# Substitutions in an antibody Fv modelled against ribosomal protein uS15

A lone tyrosine was the only aromatic residue in the site studied on bacterial uS15, a protein of the small ribosomal subunit. The rest of this largely helical surface mixed arginines, lysines and glutamates with aliphatic and small polar side chains. All structures and binding outcomes below were predictions drawn from modelled interfaces, and none was measured.

Target sequence: MYLDAAKKQEIFEKYGKSNTDTGSAEAQIALFSYRISHLTEHLKLNRKDYSTERALTTLVGKRRALLNYLKNRDIERYRAIVKALGLRK

Starting antibody Fv: VH: QVQLVQSGAEVKKPGSSVKVSCKASGGTFDSYDISWVRQAPGQGLEWMGWINAMLWLTNYAQKFQGRVIITADESSNTAYMELNSLKSEDTAVYYCAKERRSKGRRITILGWLGFAIWGQGTMVTVSS VL: DIVLTQTPLSLPVSLGDQASISCRSSQSVVKDDGGYLKHWYLQKPGQSPKLLIYKESKRFSGVPDRFSGSGSGTDFTLKISRVEAEDLGVYFCSQVTKGNLLTFGAGTKLELK

The predicted pose of the binder on its target:
Amino acid sequence: MYLDAAKKQEIFEKYGKSNTDTGSAEAQIALFSYRISHLTEHLKLNRKDYSTERALTTLVGKRRALLNYLKNRDIERYRAIVKALGLRK
Amino acid sequence: QVQLVQSGAEVKKPGSSVKVSCKASGGTFDSYDISWVRQAPGQGLEWMGWINAMLWLTNYAQKFQGRVIITADESSNTAYMELNSLKSEDTAVYYCAKERRSKGRRITILGWLGFAIWGQGTMVTVSS
Amino acid sequence: DIVLTQTPLSLPVSLGDQASISCRSSQSVVKDDGGYLKHWYLQKPGQSPKLLIYKESKRFSGVPDRFSGSGSGTDFTLKISRVEAEDLGVYFCSQVTKGNLLTFGAGTKLELK
Repeated sequence: MYLDAAKKQEIFEKYGKSNTDTGSAEAQIALFSYRISHLTEHLKLNRKDYSTERALTTLVGKRRALLNYLKNRDIERYRAIVKALGLRK
Repeated sequence: QVQLVQSGAEVKKPGSSVKVSCKASGGTFDSYDISWVRQAPGQGLEWMGWINAMLWLTNYAQKFQGRVIITADESSNTAYMELNSLKSEDTAVYYCAKERRSKGRRITILGWLGFAIWGQGTMVTVSS
Repeated sequence: DIVLTQTPLSLPVSLGDQASISCRSSQSVVKDDGGYLKHWYLQKPGQSPKLLIYKESKRFSGVPDRFSGSGSGTDFTLKISRVEAEDLGVYFCSQVTKGNLLTFGAGTKLELK
């Protein structure tokens, strides 16, 4: 299982915990980014897995919404998580 | 159909940087999955890297890691390739290139269909 | 890193000849259920490259049926059954790897004798 409890905890410990009302945004963005990367590699080998493609598209939308939320609330946290995860420039 | 139009030729000195633009038009969905490919005079094609703005992913060939930055501006449908610390060996034509999206698909994955759409090329000359 | 070895580097022909161009990869080519992810391009002098064959054997729109692709694993071939003047130029193969990396072969120049 590419996303088991241990991996979720690792991501949460690395990116979460800075602030309970807003710290979970970074952890969730990191979690979505990990899942997006994994599903993208899966689709490269499994072109007709349309359920995975739908899941990937949904995750991209959810991550975008959280990134927009963070950008509007705290631009410096937004810049930090984008840089930390190597997302767009 | 999608067309890629690149910025004009540039002459640069060693140690400087160049930023080439690639504007997509006529595309219907997420026109920012762009590769950059260069070709030195009389030589072959060299893939430099790729951006997928939908997935917020960039990847670079190892040779260019650390010197190349590929970005996109979604509001203007324009991708950019910046190459830093230029050397004479970087004299080349720089192409942007795009794959077609498969019918019924929401995403494009690098290498699935090949580069069907190419910009006209931008000559970058690096000389003293 | 993947190395693509194209042979020959130069292929002199007469019009009407059959031509065969090889692309050998240092690593197995990724395969999906529609074929190997091996693509072929033609670049004519002064022009951008143009897609000819995608997924090993599928002709891109407008490509004449005298072009055919084949191969498996690490060894791939582009054939032209009867060379015409518009076929002259440099042919490149490409390959994608895991991790969203892509490589071109060095090219094969198809030219008149």

Residues were numbered sequentially along each chain, without an antibody numbering scheme. Each mutant was built on and compared with the reference, meaning the best design up to that point.

## The light-chain loops and neighbouring heavy-chain contacts

Light-chain L37V was expected to leave binding about as it was. Neither leucine nor the shorter valine made a steady target contact from this CDR-L1 position. Elsewhere, heavy-chain I107 gained packing against target L56 and light-chain V96 against target K44, but with no clear benefit. The starting design remained the reference.

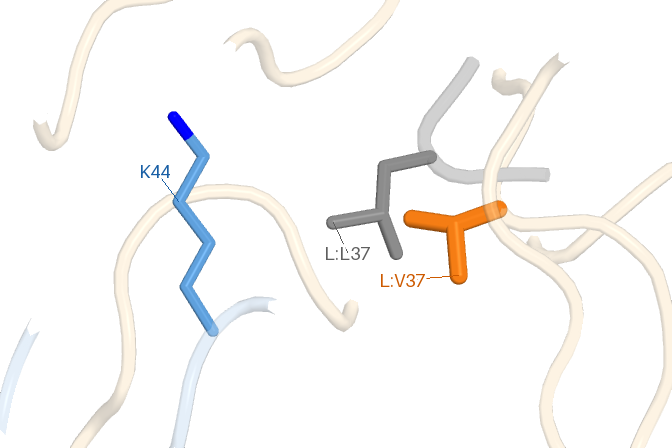
Light-chain L37V near target K44, with the old side chain in gray, the new one in orange and target residues in blue. Here and below, any dashes link polar atoms that lie close in one sampled model; the description keeps to bonds found in a majority of the models.

When light-chain G99K was assessed, it was predicted to perform much like the reference. The CDR-L3 glycine had formed a backbone hydrogen bond to target E41, whereas the lysine only grazed target K44 and formed no salt bridge with the glutamate. The hydrogen bond therefore seemed dispensable in this setting, and the lysine was not kept.

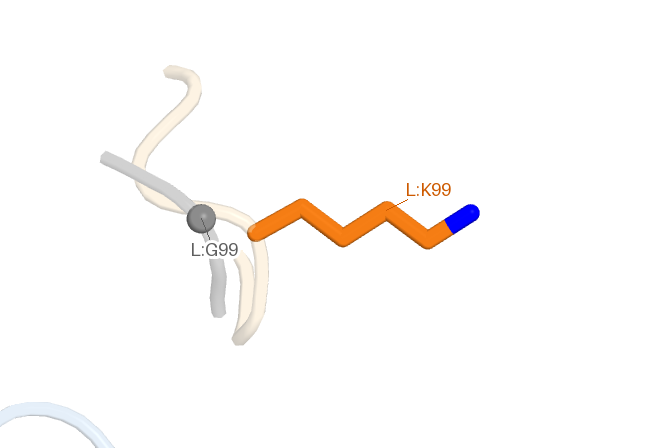
Light-chain G99K, with the old binder superposed on the new pose and no target residue close enough to draw.

Heavy-chain L55A and light-chain D32V, placed together in the reference, shifted predicted binding unfavorably. In CDR-H2, the leucine had rested against target L56 while its backbone hydrogen-bonded to target R63. In CDR-L1, the aspartate had lain against target R47. The mutant could not be positioned reliably and was discarded. Lost hydrophobic bulk or the removal of an acid beside an arginine might have contributed, but the two effects could not be separated.

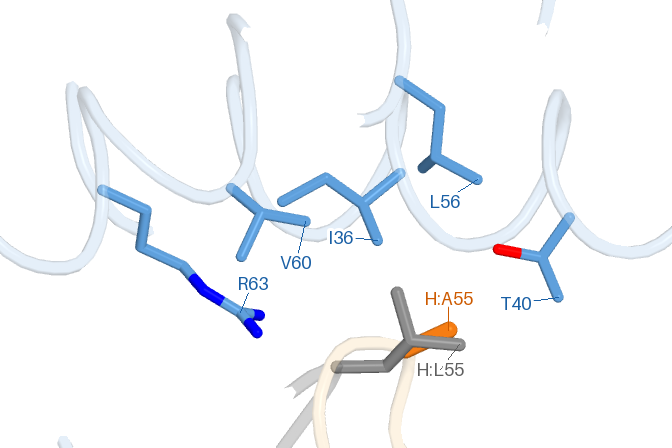
Heavy-chain L55A among target I36, T40, L56, V60 and R63.

The mutant combining heavy-chain R106M and light-chain N100G behaved in the model as roughly equivalent to the reference. Methionine preserved the CDR-H3 arginine's backbone hydrogen bond to target E53 and its packing on T57, and also packed against E53. This suggested that the backbone and aliphatic stem mattered more than the charge. The CDR-L3 asparagine had only brushed target T40, E41 and K44, and glycine retained a marginal contact with K44. Light-chain L37 gained packing on target R47. Neither substitution was carried forward.

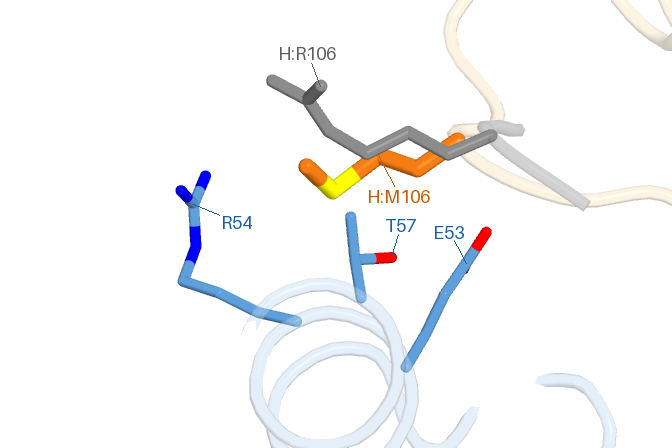
Heavy-chain R106M beside target E53, R54 and T57.

For light-chain G99A, the prediction was little or no change in binding. No dependable pose was obtained, so the fate of the backbone hydrogen bond to target E41 was unknown. A methyl group appeared tolerable here, but the reference kept its glycine.

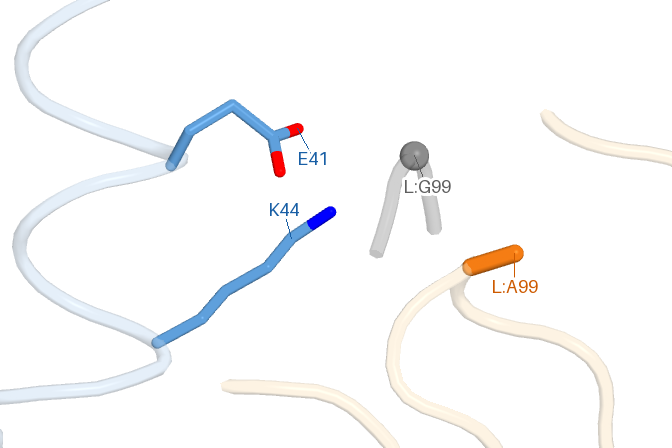
Light-chain G99A near target E41 and K44.

## CDR-H2 and the surrounding loops

Heavy-chain W56D was expected to improve binding. The tryptophan had packed against target L67, L87 and R88, where the last helix met the C-terminal tail. Aspartate gave up the leucine contacts but formed a salt bridge with target R64, stayed against R88 and made a backbone-to-backbone hydrogen bond with it.

Around it, heavy-chain I51 packed on target R88, and the backbones of heavy-chain A53 and A72 hydrogen-bonded to target R64 and R88, respectively. Light-chain D33 lost its salt bridge with target K48. A smaller, acidic residue plausibly let the loop settle between the arginines. This mutant became the reference.

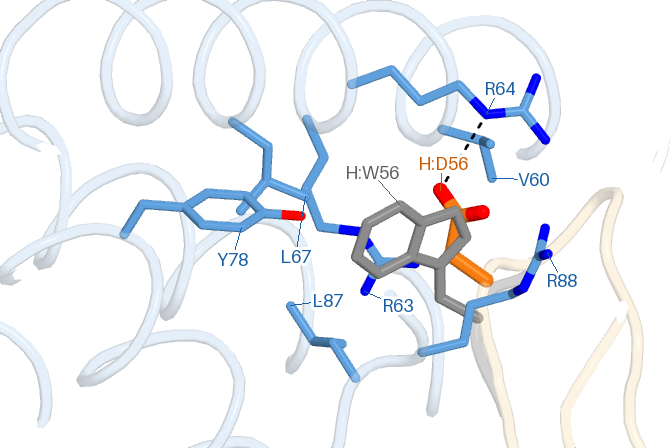
Heavy-chain W56D amid target R63, R64, L67, L87 and R88.

On assessment, light-chain G99T was predicted to underperform the new reference, and it was dropped. The glycine's backbone hydrogen bond to target E41 could not be followed in the mutant, whose placement was uncertain. Since lysine and alanine had been tolerated, albeit in the earlier background, threonine's branching close to the backbone was a likelier problem than size alone.

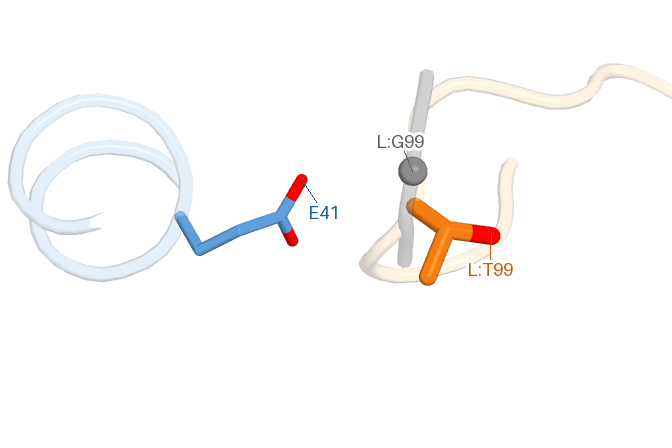
Light-chain G99T near target E41, with the mutant superposed on the reference pose.

Introducing heavy-chain N52Y and I107W together shifted predicted binding sharply for the worse. The CDR-H2 asparagine had made only glancing contact with target R88, and the CDR-H3 isoleucine had packed against target E53. No credible pose emerged. Either large aromatic ring might have crowded the interface or distorted its loop, and both were rejected.

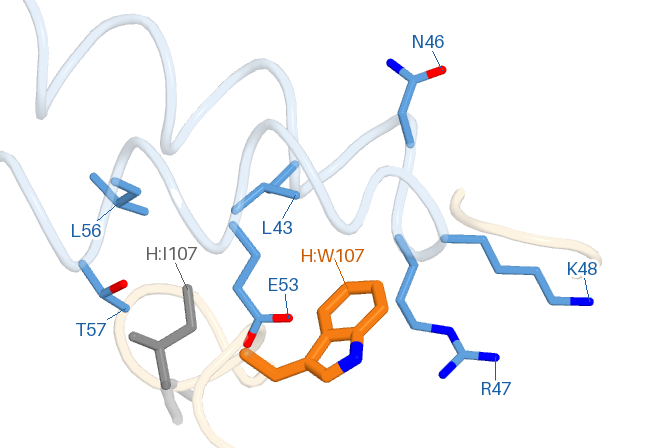
Heavy-chain I107W near target L43, R47, E53, L56 and T57, with the mutant superposed on the reference pose.

The mutant carrying heavy-chain L57P and light-chain G99I behaved as a compromised binder in the model and was set aside. The leucine had been at the edge of contact with target R88, and the glycine had hydrogen-bonded to target E41. The new contacts could not be established. Proline could have constrained the CDR-H2 backbone, and isoleucine shared threonine's β-branching, but neither substitution was tested alone.

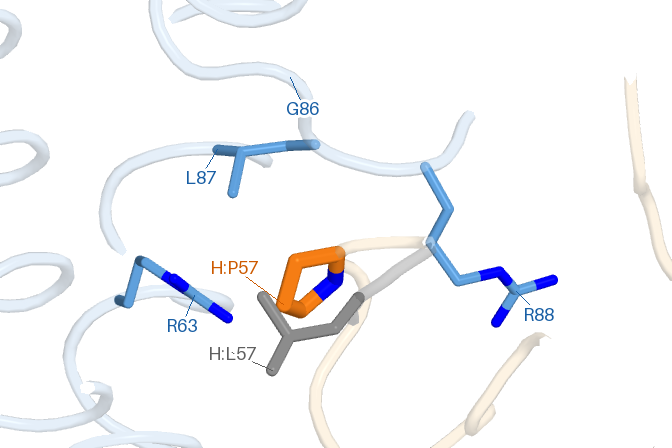
Heavy-chain L57P near target R63, G86, L87 and R88, with the mutant superposed on the reference pose.

Light-chain L37I likely worsened binding, according to the prediction, and was not retained. The leucine only skimmed target K44 in this reference, and the mutant lacked a reliable pose. The contacts did not explain the loss, nor did branching alone, since valine had been tolerated earlier.

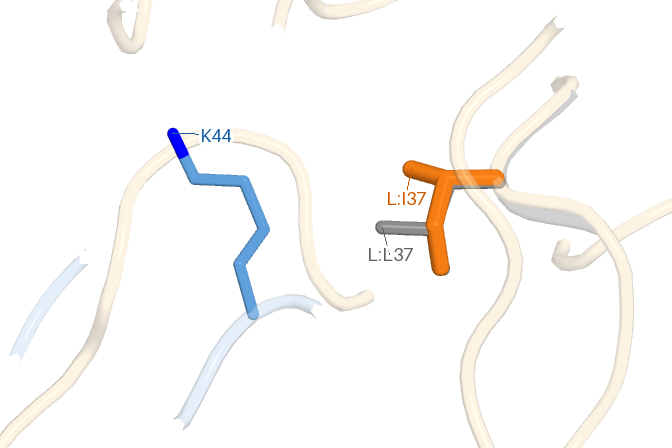
Light-chain L37I near target K44, with the mutant superposed on the reference pose.

Heavy-chain D56N was expected to weaken binding. The aspartate had paired with target R64 and engaged R88 through packing and a backbone hydrogen bond. Asparagine, similar in shape but neutral, could not form that salt bridge and yielded no trustworthy pose. A short polar residue here thus seemed to need its charge, and the reference kept the aspartate.

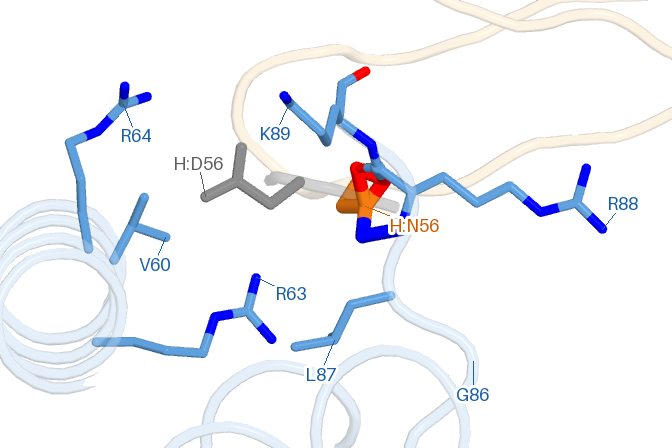
Heavy-chain D56N near target R63, R64, L87 and R88.

Assessment of heavy-chain I107L predicted poorer binding than the reference. The isoleucine had packed on target E53, whereas its isomer could not be placed with confidence. With volume and hydrophobicity essentially unchanged, the result pointed to a preference for isoleucine's shape, which also fitted the loss in the double mutant bearing tryptophan here. Isoleucine was retained.

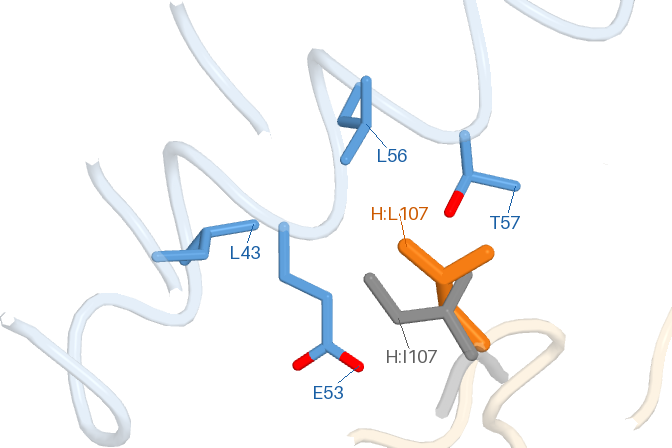
Heavy-chain I107L near target L43, E53, L56 and T57.

## CDR-L1 and the target's L45–R47 turn

Light-chain D32N, when placed in the reference, shifted predicted binding favorably. The aspartate had lain against target R47, whereas asparagine packed on target L45, and heavy-chain R105 no longer packed on R47. Removing an acid helped despite the basic surroundings, perhaps because a neutral amide sat more comfortably beside the leucine. This mutant became the reference.

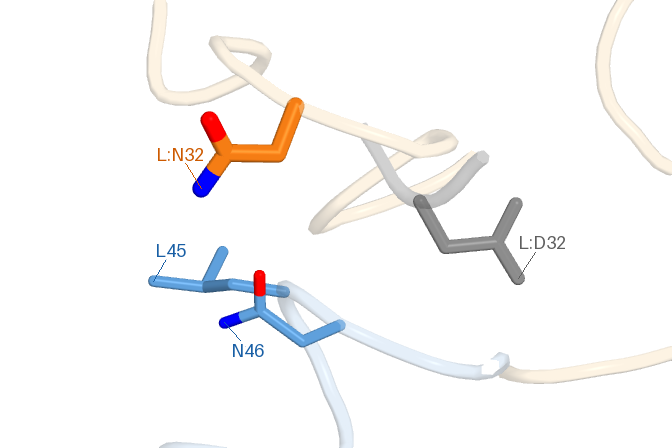
Light-chain D32N beside target L45 and N46, with the old binder superposed on the new pose.

The mutant with light-chain N32S and K98L behaved as a weaker binder in the model. Serine exchanged the asparagine's packing on target L45 for hydrogen bonds to the L45 backbone and to N46. In CDR-L3, the lysine had packed against target E41, which leucine scarcely reached. At target R88, heavy-chain A53 gained a backbone hydrogen bond, D56 a salt bridge and E74 packing, while A72 lost its hydrogen bond.

The added polar contacts did not translate into better predicted binding. Losing a lysine beside a glutamate might have been costly, but its effect was not isolated. Neither substitution was kept.

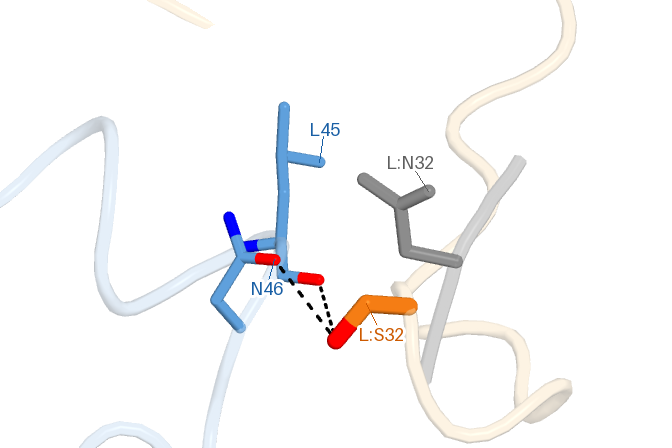
Light-chain N32S beside target L45 and N46.

For heavy-chain D56M with light-chain K31L, the prediction was better binding. Methionine abandoned the aspartate's contacts with target R64 and R88 and packed instead against R63, L67, L87 and K89. The CDR-L1 lysine had made no stable contact, whereas leucine packed on target L45 and R47.

Light-chain N32 gained hydrogen bonds to the target L45 backbone and to N46, and heavy-chain L57 reached target T40. Heavy-chain A53 and A72 lost their hydrogen bonds, and E74 lost its salt bridge with target R88. Hydrophobic packing in both regions plausibly outweighed these losses, although neither substitution could be credited alone. Both entered the reference.

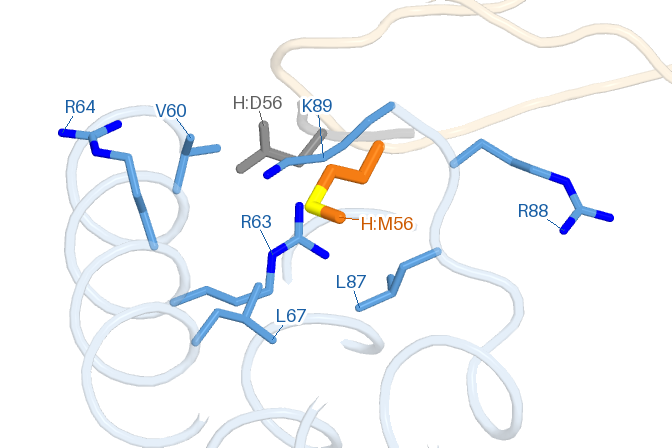
Heavy-chain D56M among target R63, R64, L67, L87, R88 and K89.

## CDR-L3, CDR-H2 and the helical faces

Light-chain L101F was expected to leave binding essentially unchanged. Neither residue held a steady contact with the target from this CDR-L3 position, so the aromatic ring apparently had nothing to engage. It was not adopted.

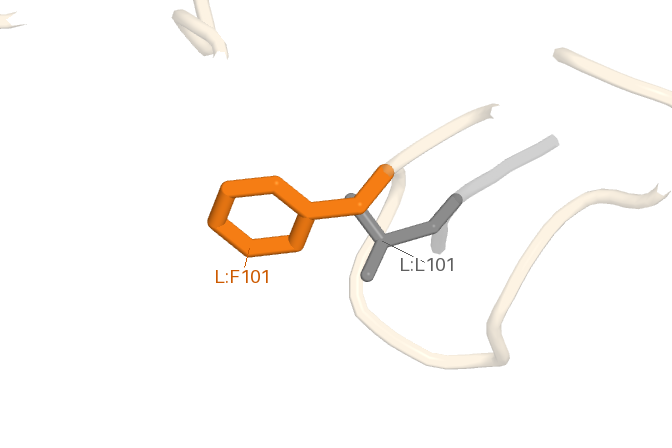
Light-chain L101F, with no target residue close enough to draw.

When assessed, light-chain V96I was predicted to perform like the reference. Both side chains packed against target K44, and neighbouring light-chain T97 regained a backbone hydrogen bond to that lysine. Valine appeared to supply enough nonpolar surface already, and it was kept.

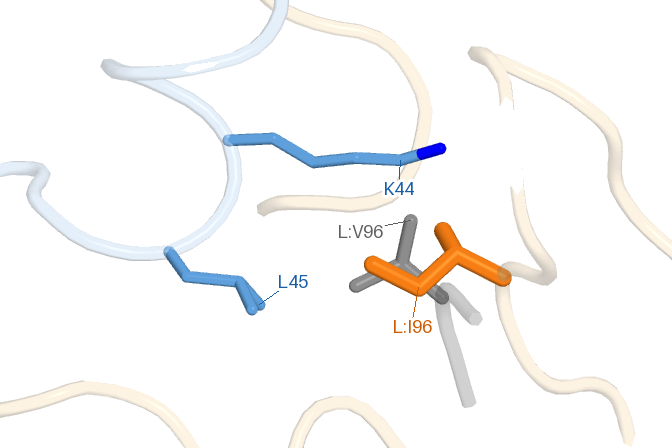
Light-chain V96I beside target K44 and L45.

Heavy-chain M54Y, introduced into the reference, shifted predicted binding favorably. The methionine had packed on target V60, whereas tyrosine covered both T57 and V60. Its broad ring plausibly suited these short side chains on the same helical face. Backbone hydrogen bonds also returned from light-chain T97 to target K44 and from light-chain G99 to target E41. The substitution was retained.

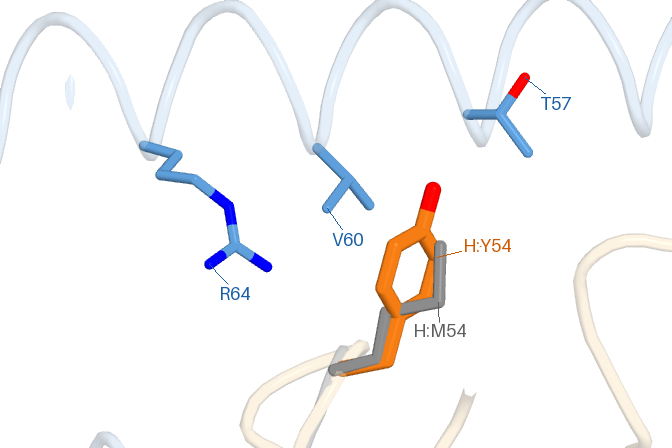
Heavy-chain M54Y beside target T57, V60 and R64.

## The interface as a whole

The best design carried heavy-chain M54Y and W56M, the latter reached by way of aspartate, together with light-chain K31L and D32N. It was predicted to bind far better than the starting Fv, although its modelled interface was only moderately confident.

Final antibody Fv: VH: QVQLVQSGAEVKKPGSSVKVSCKASGGTFDSYDISWVRQAPGQGLEWMGWINAYLMLTNYAQKFQGRVIITADESSNTAYMELNSLKSEDTAVYYCAKERRSKGRRITILGWLGFAIWGQGTMVTVSS VL: DIVLTQTPLSLPVSLGDQASISCRSSQSVVLNDGGYLKHWYLQKPGQSPKLLIYKESKRFSGVPDRFSGSGSGTDFTLKISRVEAEDLGVYFCSQVTKGNLLTFGAGTKLELK

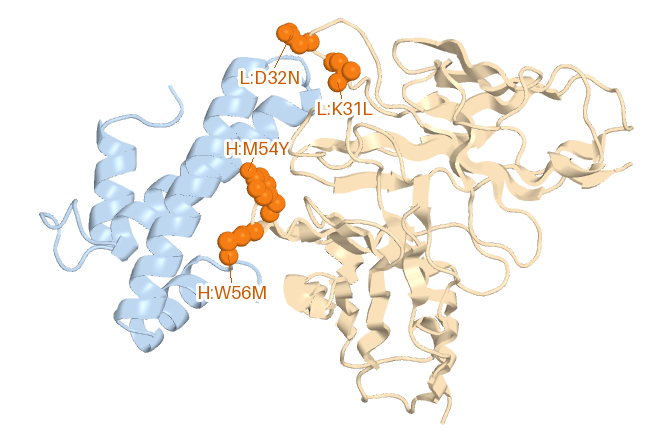
The final complex, with the target in pale blue, the binder in pale orange and side chains differing from the start as orange spheres.

The predictions favored covering the nonpolar patches of this basic target. In heavy-chain CDR-H2, that meant an aromatic ring at 54 over target T57 and V60, with leucine retained at 55 against target L56. Heavy-chain position 56 accepted either an aspartate paired with target R64 or, in the best design, a flexible methionine against target R63, L67 and L87. In the light chain, the favored combination was leucine at 31 against target L45 and R47, and a neutral amide at 32 hydrogen-bonded to target L45 and N46.

Heavy-chain CDR-H3 supplied the central contacts. R105 packed on the target's lone site tyrosine, Y50, and paired with target E53, against which heavy-chain I107 also rested. Heavy-chain I109 and W112 engaged the stretch from target T40 to R47. These arginine, isoleucine and tryptophan side chains persisted throughout, but only position 107 was probed.

The predictions argued against asparagine at heavy-chain 56, replacement of heavy-chain I107, isoleucine at light-chain 37 and β-branched residues at light-chain 99. Added bulk at light-chain 96 or 101 brought no predicted gain, and extra hydrogen bonds or salt bridges did not by themselves signal a better design.